The target was a PemK/MazF family toxin of a type II toxin-antitoxin system, from a Campylobacteraceae bacterium.

Target sequence: MKRIEQGDIYLVNFGRKYNSEIGKIRPAVIVQHDMLNRTLPHVRYKGVLVVPLTTDDVITEYKITVSKRENLHKDSFIIANWICTIDYTHILFEKGRLTKLRAQEIEELKKRICALM

Starting binder, a 126-residue nanobody: QVQLVESGGGPVEAGGSLRLSCAASGRTSSIEEMAWFRQAPGKEREFLSVLQFAVPWTSIADSVKGRFTMSRDPAKITVYLQMNGLKPEDTAVYYCAAGRDSNYSDRPPPDEFDDWGQGTQVTVSS

Predicted complex (target, then binder):
Amino acid sequence: MKRIEQGDIYLVNFGRKYNSEIGKIRPAVIVQHDMLNRTLPHVRYKGVLVVPLTTDDVITEYKITVSKRENLHKDSFIIANWICTIDYTHILFEKGRLTKLRAQEIEELKKRICALM
Amino acid sequence: QVQLVESGGGPVEAGGSLRLSCAASGRTSSIEEMAWFRQAPGKEREFLSVLQFAVPWTSIADSVKGRFTMSRDPAKITVYLQMNGLKPEDTAVYYCAAGRDSNYSDRPPPDEFDDWGQGTQVTVSS
């Protein structure tokens, strides 16, 4: 089972059945704590909490900028209010990890997500 | 609004090579993906290749894999289709397309693209 960590950004297949996206595959950041990530091999339902990214630079309080780096070749924006759960098998590991958020970016994302509730 | 202009088509002998270019102008900062399609006489428009600007890889149709390669100019919104080992069955009008949103599909359908070029003719003689 491929290891995932909080802040990792992968391509994720959101699928038509989840109906949470217009697009079927999008970059997404893994937002759940690494304690949850480490338990995935030992649980039946392998849900992973993620937030999608977009390159559409629309001004919103829910958007966090992620500058291009590593395999993320265009400035992108995390849409914090689109947080959702996907199945572990929907992560496109064969495409590789695009990048990983810096610690400060993870803390900002947590603040934005918490502010939605 | 985005304008797309294809170039580099023309006649070529079987076994030869061509490099098509598609230059985008207008609101190019809104372009998320670009693709190549072709349409032979009497046939439906066929997907060839797609590139999403946010990621490093491209996707290419199985029918031309190993012969055709898509690339981009790092400095401007221009994409290329390198076509090697050309065959008479590659004769078609080649179209460039651009989309403002991407589903990151390996084979997006034509209706996912917002803007299209007028096409460039490629004719492969035996």

The site took in the target's strand residues Leu11, Ile25, Arg26, Pro27 and Leu98, loop residues Lys24, Thr55 and Asn71 to Lys74, and Lys95 in a helix. Numbering runs sequentially along each chain.

None of these binders was made or tested; every structure and outcome was computed. Each step swapped binder residues in the parent, the best design up to that point.

## Step 1: position 54

Lysine went in place of Ala54, in CDR2. The starting design could not be placed reliably on the target, so alanine had no known partners. Computed binding went down. The variant's placement was also uncertain, leaving no contacts to explain the drop.

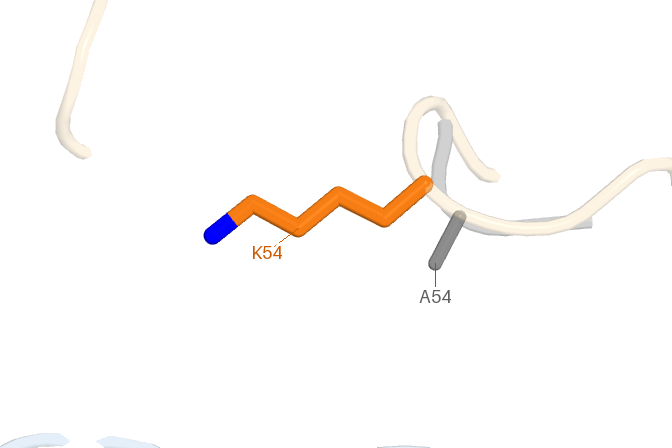
Lysine in place of Ala54, with no target residue near enough to draw; close-ups show old side chains gray, new ones orange and target residues blue. These views use one predicted model apiece and draw its polar contacts as dashes; the text goes by what most predictions agree on, which may be fewer bonds.

## Step 2: position 56

Glycine was tried in place of Pro56, another CDR2 residue without known partners. The predicted effect was negative. Again no dependable pose emerged, though glycine may have loosened a loop that proline stiffened.

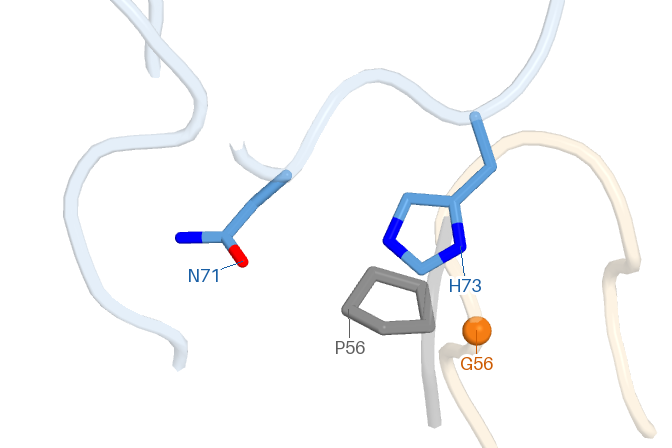
Glycine in place of Pro56, with target Asn71 and His73.

## Step 3: positions 29, 31, 54 and 101

This step put tyrosine in place of Ser29 and asparagine in place of Ile31 in CDR1, isoleucine in place of Ala54, and histidine in place of Asp101 in CDR3. None had established contacts. The result was a poorer predicted binder. Its position remained unresolved, and no single swap could be blamed.

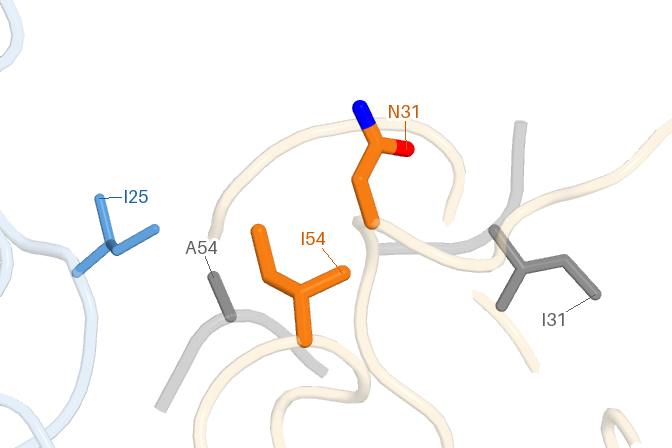
Isoleucine in place of Ala54 and asparagine in place of Ile31, with target Ile25.

## Step 4: position 32

Aspartate went in place of Glu32, a CDR1 residue with no assignable contacts. Computed binding went up, and this variant became the parent. The nanobody now had a defined pose, with Asp32 resting against and hydrogen-bonding to target Thr55 while forming a salt bridge with target Lys74. Both acids carry the same charge, so the shorter side chain probably fitted these partners better.

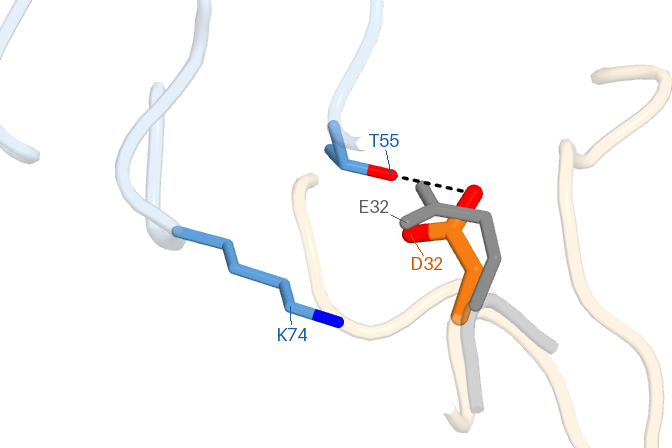
Aspartate in place of Glu32, with target Thr55 and Lys74.

## Step 5: positions 31, 32, 59 and 106

The swaps were valine in place of Ile31, leucine in place of Asp32, asparagine in place of Ser59 (CDR2) and glutamine in place of Asp106 (CDR3). Ile31's backbone had hydrogen-bonded to target Lys74, and Asp32 had held Thr55 and Lys74. Ser59 had grazed target Lys95, with which Asp106 formed a salt bridge.

The variant was predicted to bind far more weakly. It had no trustworthy pose. Removing acids that faced lysines was a plausible cause, but the swaps could not be separated.

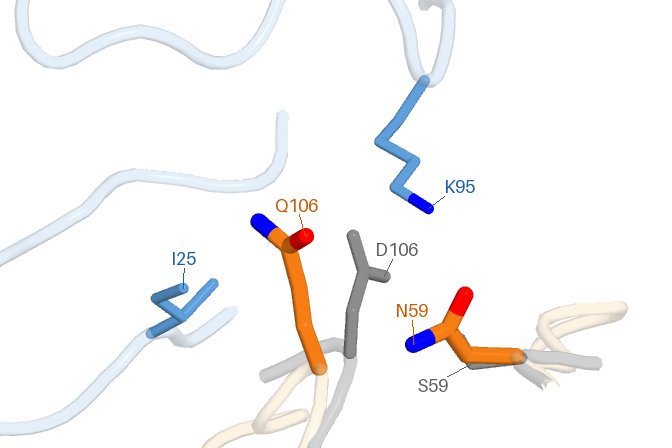
Glutamine in place of Asp106 and asparagine in place of Ser59, with target Ile25 and Lys95.

## Step 6: position 56

Valine was put in place of Pro56, which lay against target Asn71 and His73. The predicted effect was strongly negative, and the pose became uncertain. Since glycine had also fared poorly, proline's ring probably shaped CDR2 in a way neither substitute could.

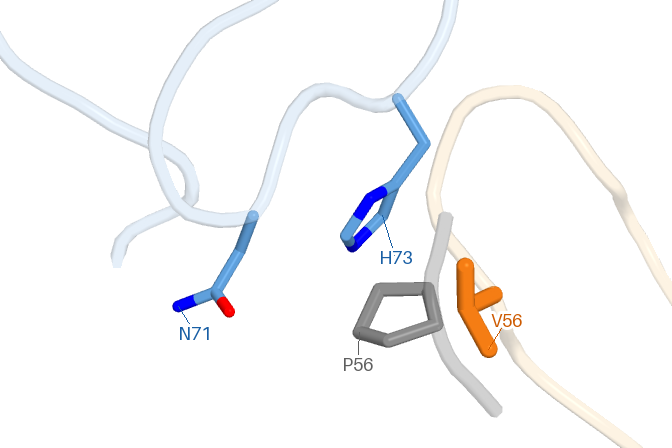
Valine in place of Pro56, with target Asn71 and His73.

## Step 7: position 102

Alanine went in place of Ser102, a CDR3 residue that only brushed target Lys24 and Ile25. This gave a better predicted binder, which was carried forward. Alanine made the same faint contacts, so they did not explain the gain.

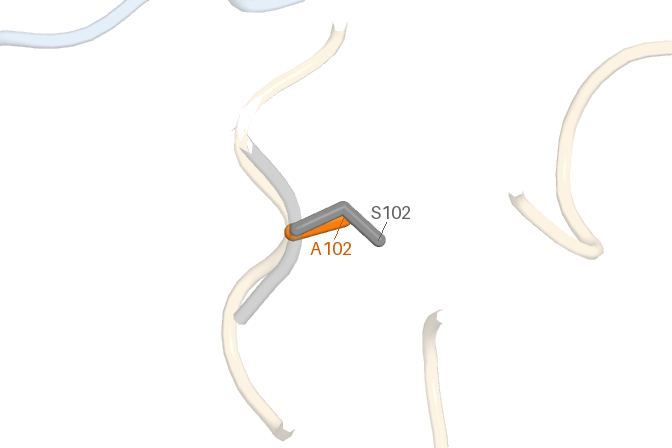
Alanine in place of Ser102, with no target residue near enough to draw.

## Step 8: position 106

Tyrosine was tried in place of Asp106, the salt-bridge partner of target Lys95. Computed binding went down sharply.

The ring settled against target Ile22, and binder Ala54 gained contact with Lys74. However, the Lys95 bridge disappeared, as did binder Trp57's contact with Leu98, Asp101's bridge to Lys24 and Asn103's hydrogen bond to the Ile25 backbone. A bulky, neutral ring apparently disturbed the interface well beyond its own position.

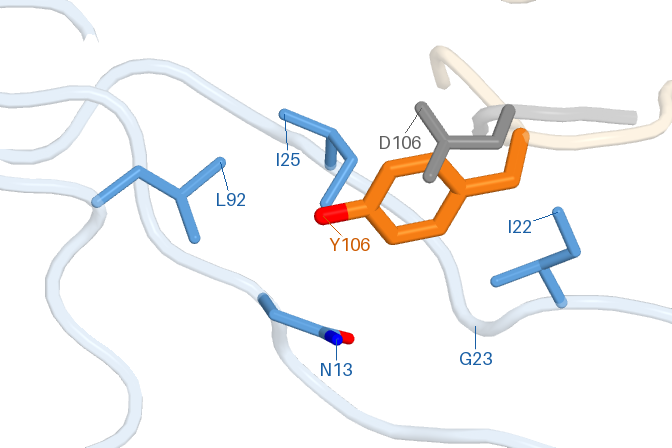
Tyrosine in place of Asp106, with target residues including Ile22, Gly23 and Ile25.

## Step 9: positions 55, 103, 107 and 112

This step put phenylalanine in place of Val55 in CDR2 and, in CDR3, tyrosine in place of Asn103, glutamate in place of Arg107 and aspartate in place of Glu112. Val55 had touched target Leu98. Asn103 had leaned on target Lys24 and hydrogen-bonded to the Ile25 backbone. Arg107 had no lasting contact, and Glu112 only skimmed Lys24.

The variant was predicted to bind more tightly and became the parent.

Phe55 covered target Leu11, Pro27 and Leu98. Tyr103 gave up the hydrogen bond but lay against Lys24 and Arg26, Asp112 formed a salt bridge with Lys24, and Glu107 found no partner. Elsewhere, binder Ala102 reached target Thr55, and binder Tyr104 left Pro27 while gaining contact and a hydrogen bond with Lys95. Asp32's packing against Thr55 and Asp101's backbone bond to Lys24 were lost. Fuller nonpolar coverage and the added charge pair may both have helped, but no swap could claim sole credit.

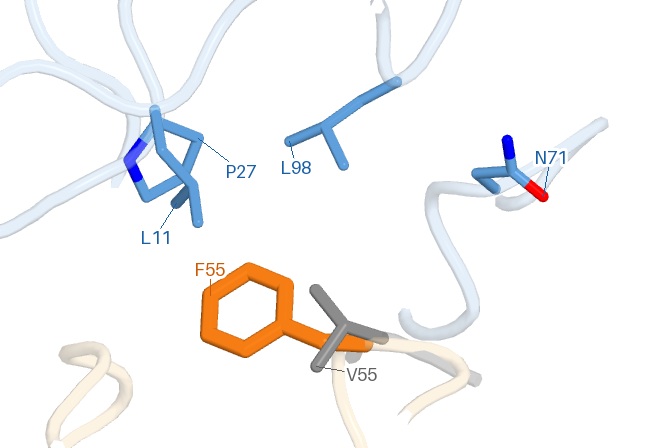
Phenylalanine in place of Val55, with target Leu11, Pro27, Asn71 and Leu98.

## Step 10: position 55

Serine went in place of Phe55, whose ring covered target Leu11, Pro27 and Leu98. The outcome was a much poorer predicted binder. Serine made no persistent contact, and the nanobody shifted. Despite new hydrogen bonds to target Lys74 and Lys24, binder Ile31 and Ala54 lost their backbone bonds to Lys74 and His73. A small polar side chain probably could not anchor CDR2 on this hydrophobic patch.

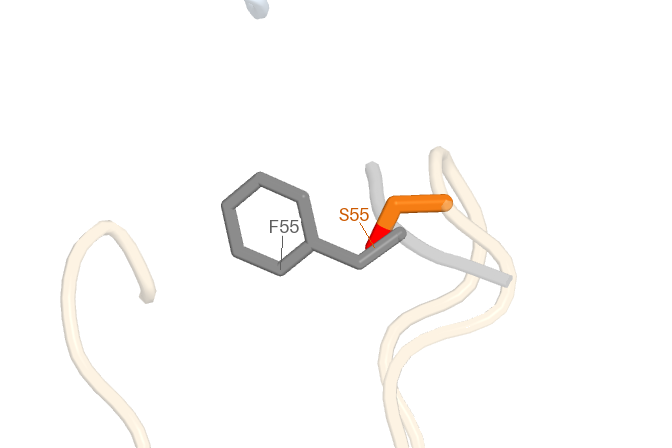
Serine in place of Phe55, with no target residue near enough to draw.

## Step 11: position 103

Arginine was put in place of Tyr103, which rested on target Lys24 and Arg26. Computed binding went down steeply. Arginine still touched Arg26 but brought its positive charge close to Lys24, making repulsion a likely contributor.

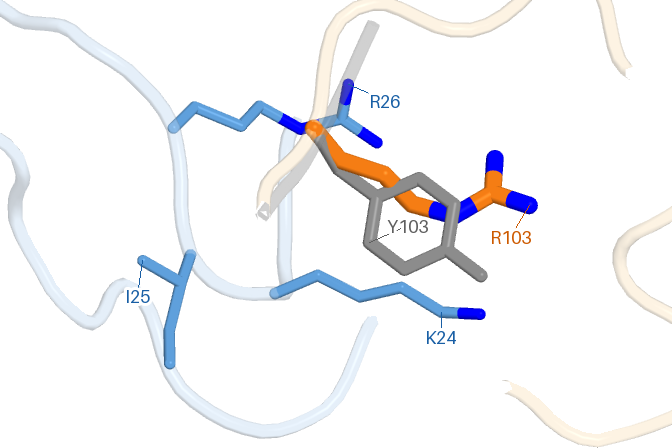
Arginine in place of Tyr103, with target Lys24, Ile25 and Arg26.

## Step 12: position 101

Asparagine went in place of Asp101, which formed salt bridges with target Lys24 and Arg26. The predicted effect was large and negative. Asparagine kept no stable contact. Because the two side chains are nearly the same size, the missing charge was the likely reason.

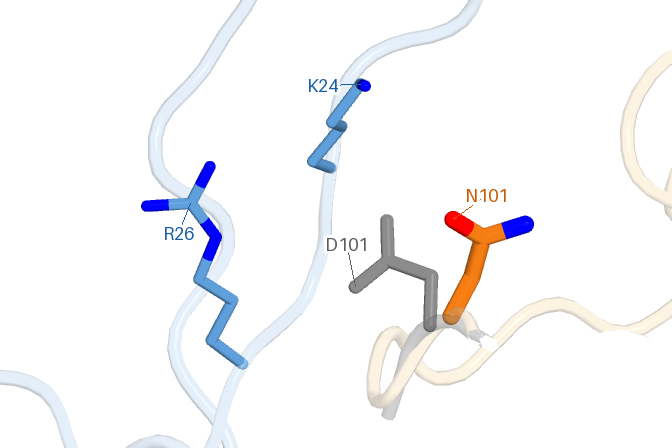
Asparagine in place of Asp101, with target Lys24 and Arg26.

## Step 13: position 103

Aspartate was tried in place of Tyr103, the ring lying on target Lys24 and Arg26. This variant was predicted to bind much more weakly.

Like the earlier asparagine, aspartate touched Lys24 and hydrogen-bonded to the Ile25 backbone, but it formed no salt bridge. Neighbouring contacts rearranged, with binder Tyr104 losing its hydrogen bond to Lys95. As both charges had fared badly here, the position probably favored a broad ring against the long basic side chains.

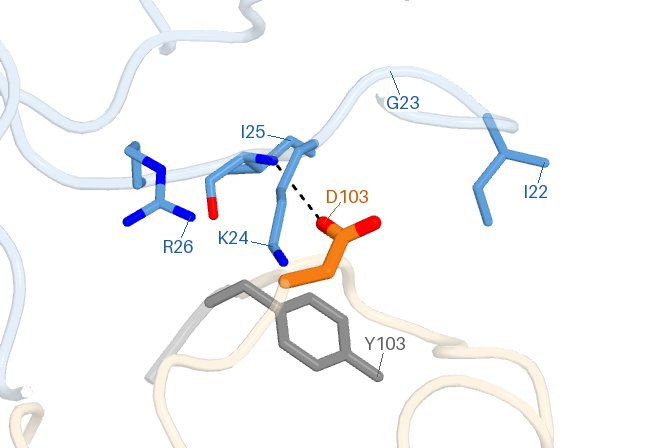
Aspartate in place of Tyr103, with target residues including Lys24, Ile25 and Arg26.

## Step 14: position 104

Aspartate went in place of Tyr104 in CDR3. The tyrosine had nestled against target Leu11, Ile25 and Lys95, hydrogen-bonding to Lys95 and pairing backbone to backbone with Ile25. Computed binding went down by a wide margin.

Aspartate merely grazed Lys24, and the pose moved. Binder Trp57 lost Leu98, Asp101 lost its Lys24 bridge, and Ala102 lost Thr55. The ring had probably seated CDR3 on a largely nonpolar surface that a short acid could not cover.

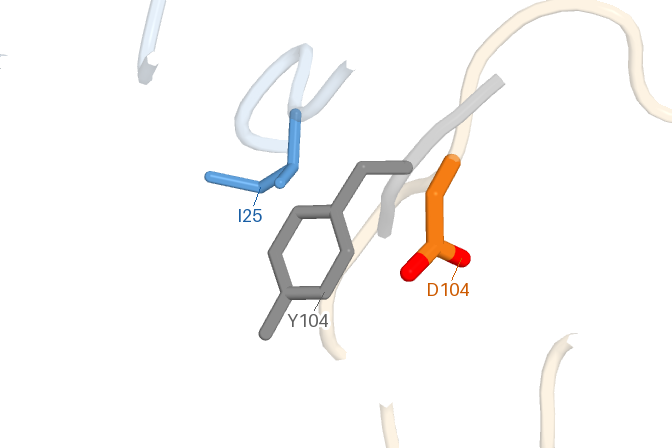
Aspartate in place of Tyr104, with target Ile25.

## Step 15: positions 32, 101, 103 and 112

The swaps were glutamate in place of Asp32, serine in place of Asp101, phenylalanine in place of Tyr103 and leucine in place of Asp112. Asp32 had engaged target Thr55 and Lys74, Asp101 and Tyr103 had met Lys24 and Arg26, and Asp112 had paired with Lys24.

The combination was a far poorer predicted binder, with no reliable placement. Steps 4 and 12 suggested that the swaps at 32 and 101 contributed; the other two could not be judged separately.

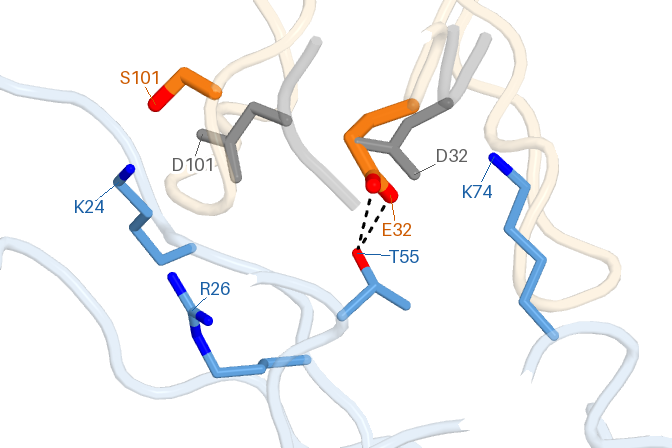
Glutamate in place of Asp32 and serine in place of Asp101, with target Lys24, Arg26, Thr55 and Lys74.

## What this target wants

The best design came from step 9 and carried Asp32, Phe55, Ala102, Tyr103, Glu107 and Asp112. It was a far better predicted binder than the start, with a confidently modelled interface.

Final sequence: QVQLVESGGGPVEAGGSLRLSCAASGRTSSIDEMAWFRQAPGKEREFLSVLQFAFPWTSIADSVKGRFTMSRDPAKITVYLQMNGLKPEDTAVYYCAAGRDAYYSDEPPPDDFDDWGQGTQVTVSS

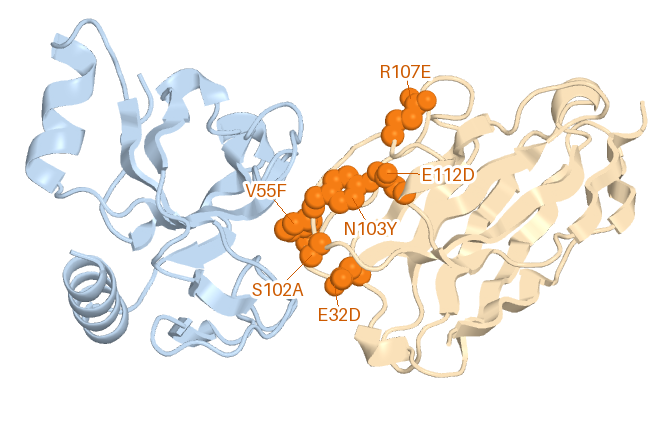
The final complex, target pale blue and binder pale orange, with side chains that differ from the start as orange spheres.

The predictions favored aromatic binder residues Phe55 and Tyr104, joined by the unvaried Trp57, over the target patch of Leu11, Ile25, Pro27, Lys95 and Leu98. Around it they favored short acids: Asp32 facing target Lys74 and Thr55, Asp101 facing Lys24 and Arg26, and, less certainly, Asp112 facing Lys24. They also favored tyrosine at 103, alanine over serine at 102, and proline at 56 against target Asn71 and His73. Backbone hydrogen bonds from binder Ile31, Ala54 and Tyr104 completed the interface.

The predictions argued against small polar residues at 55 or 104, either charge at 103, neutralizing Asp101, lengthening Asp32, replacing Pro56 or putting a bulky ring at 106.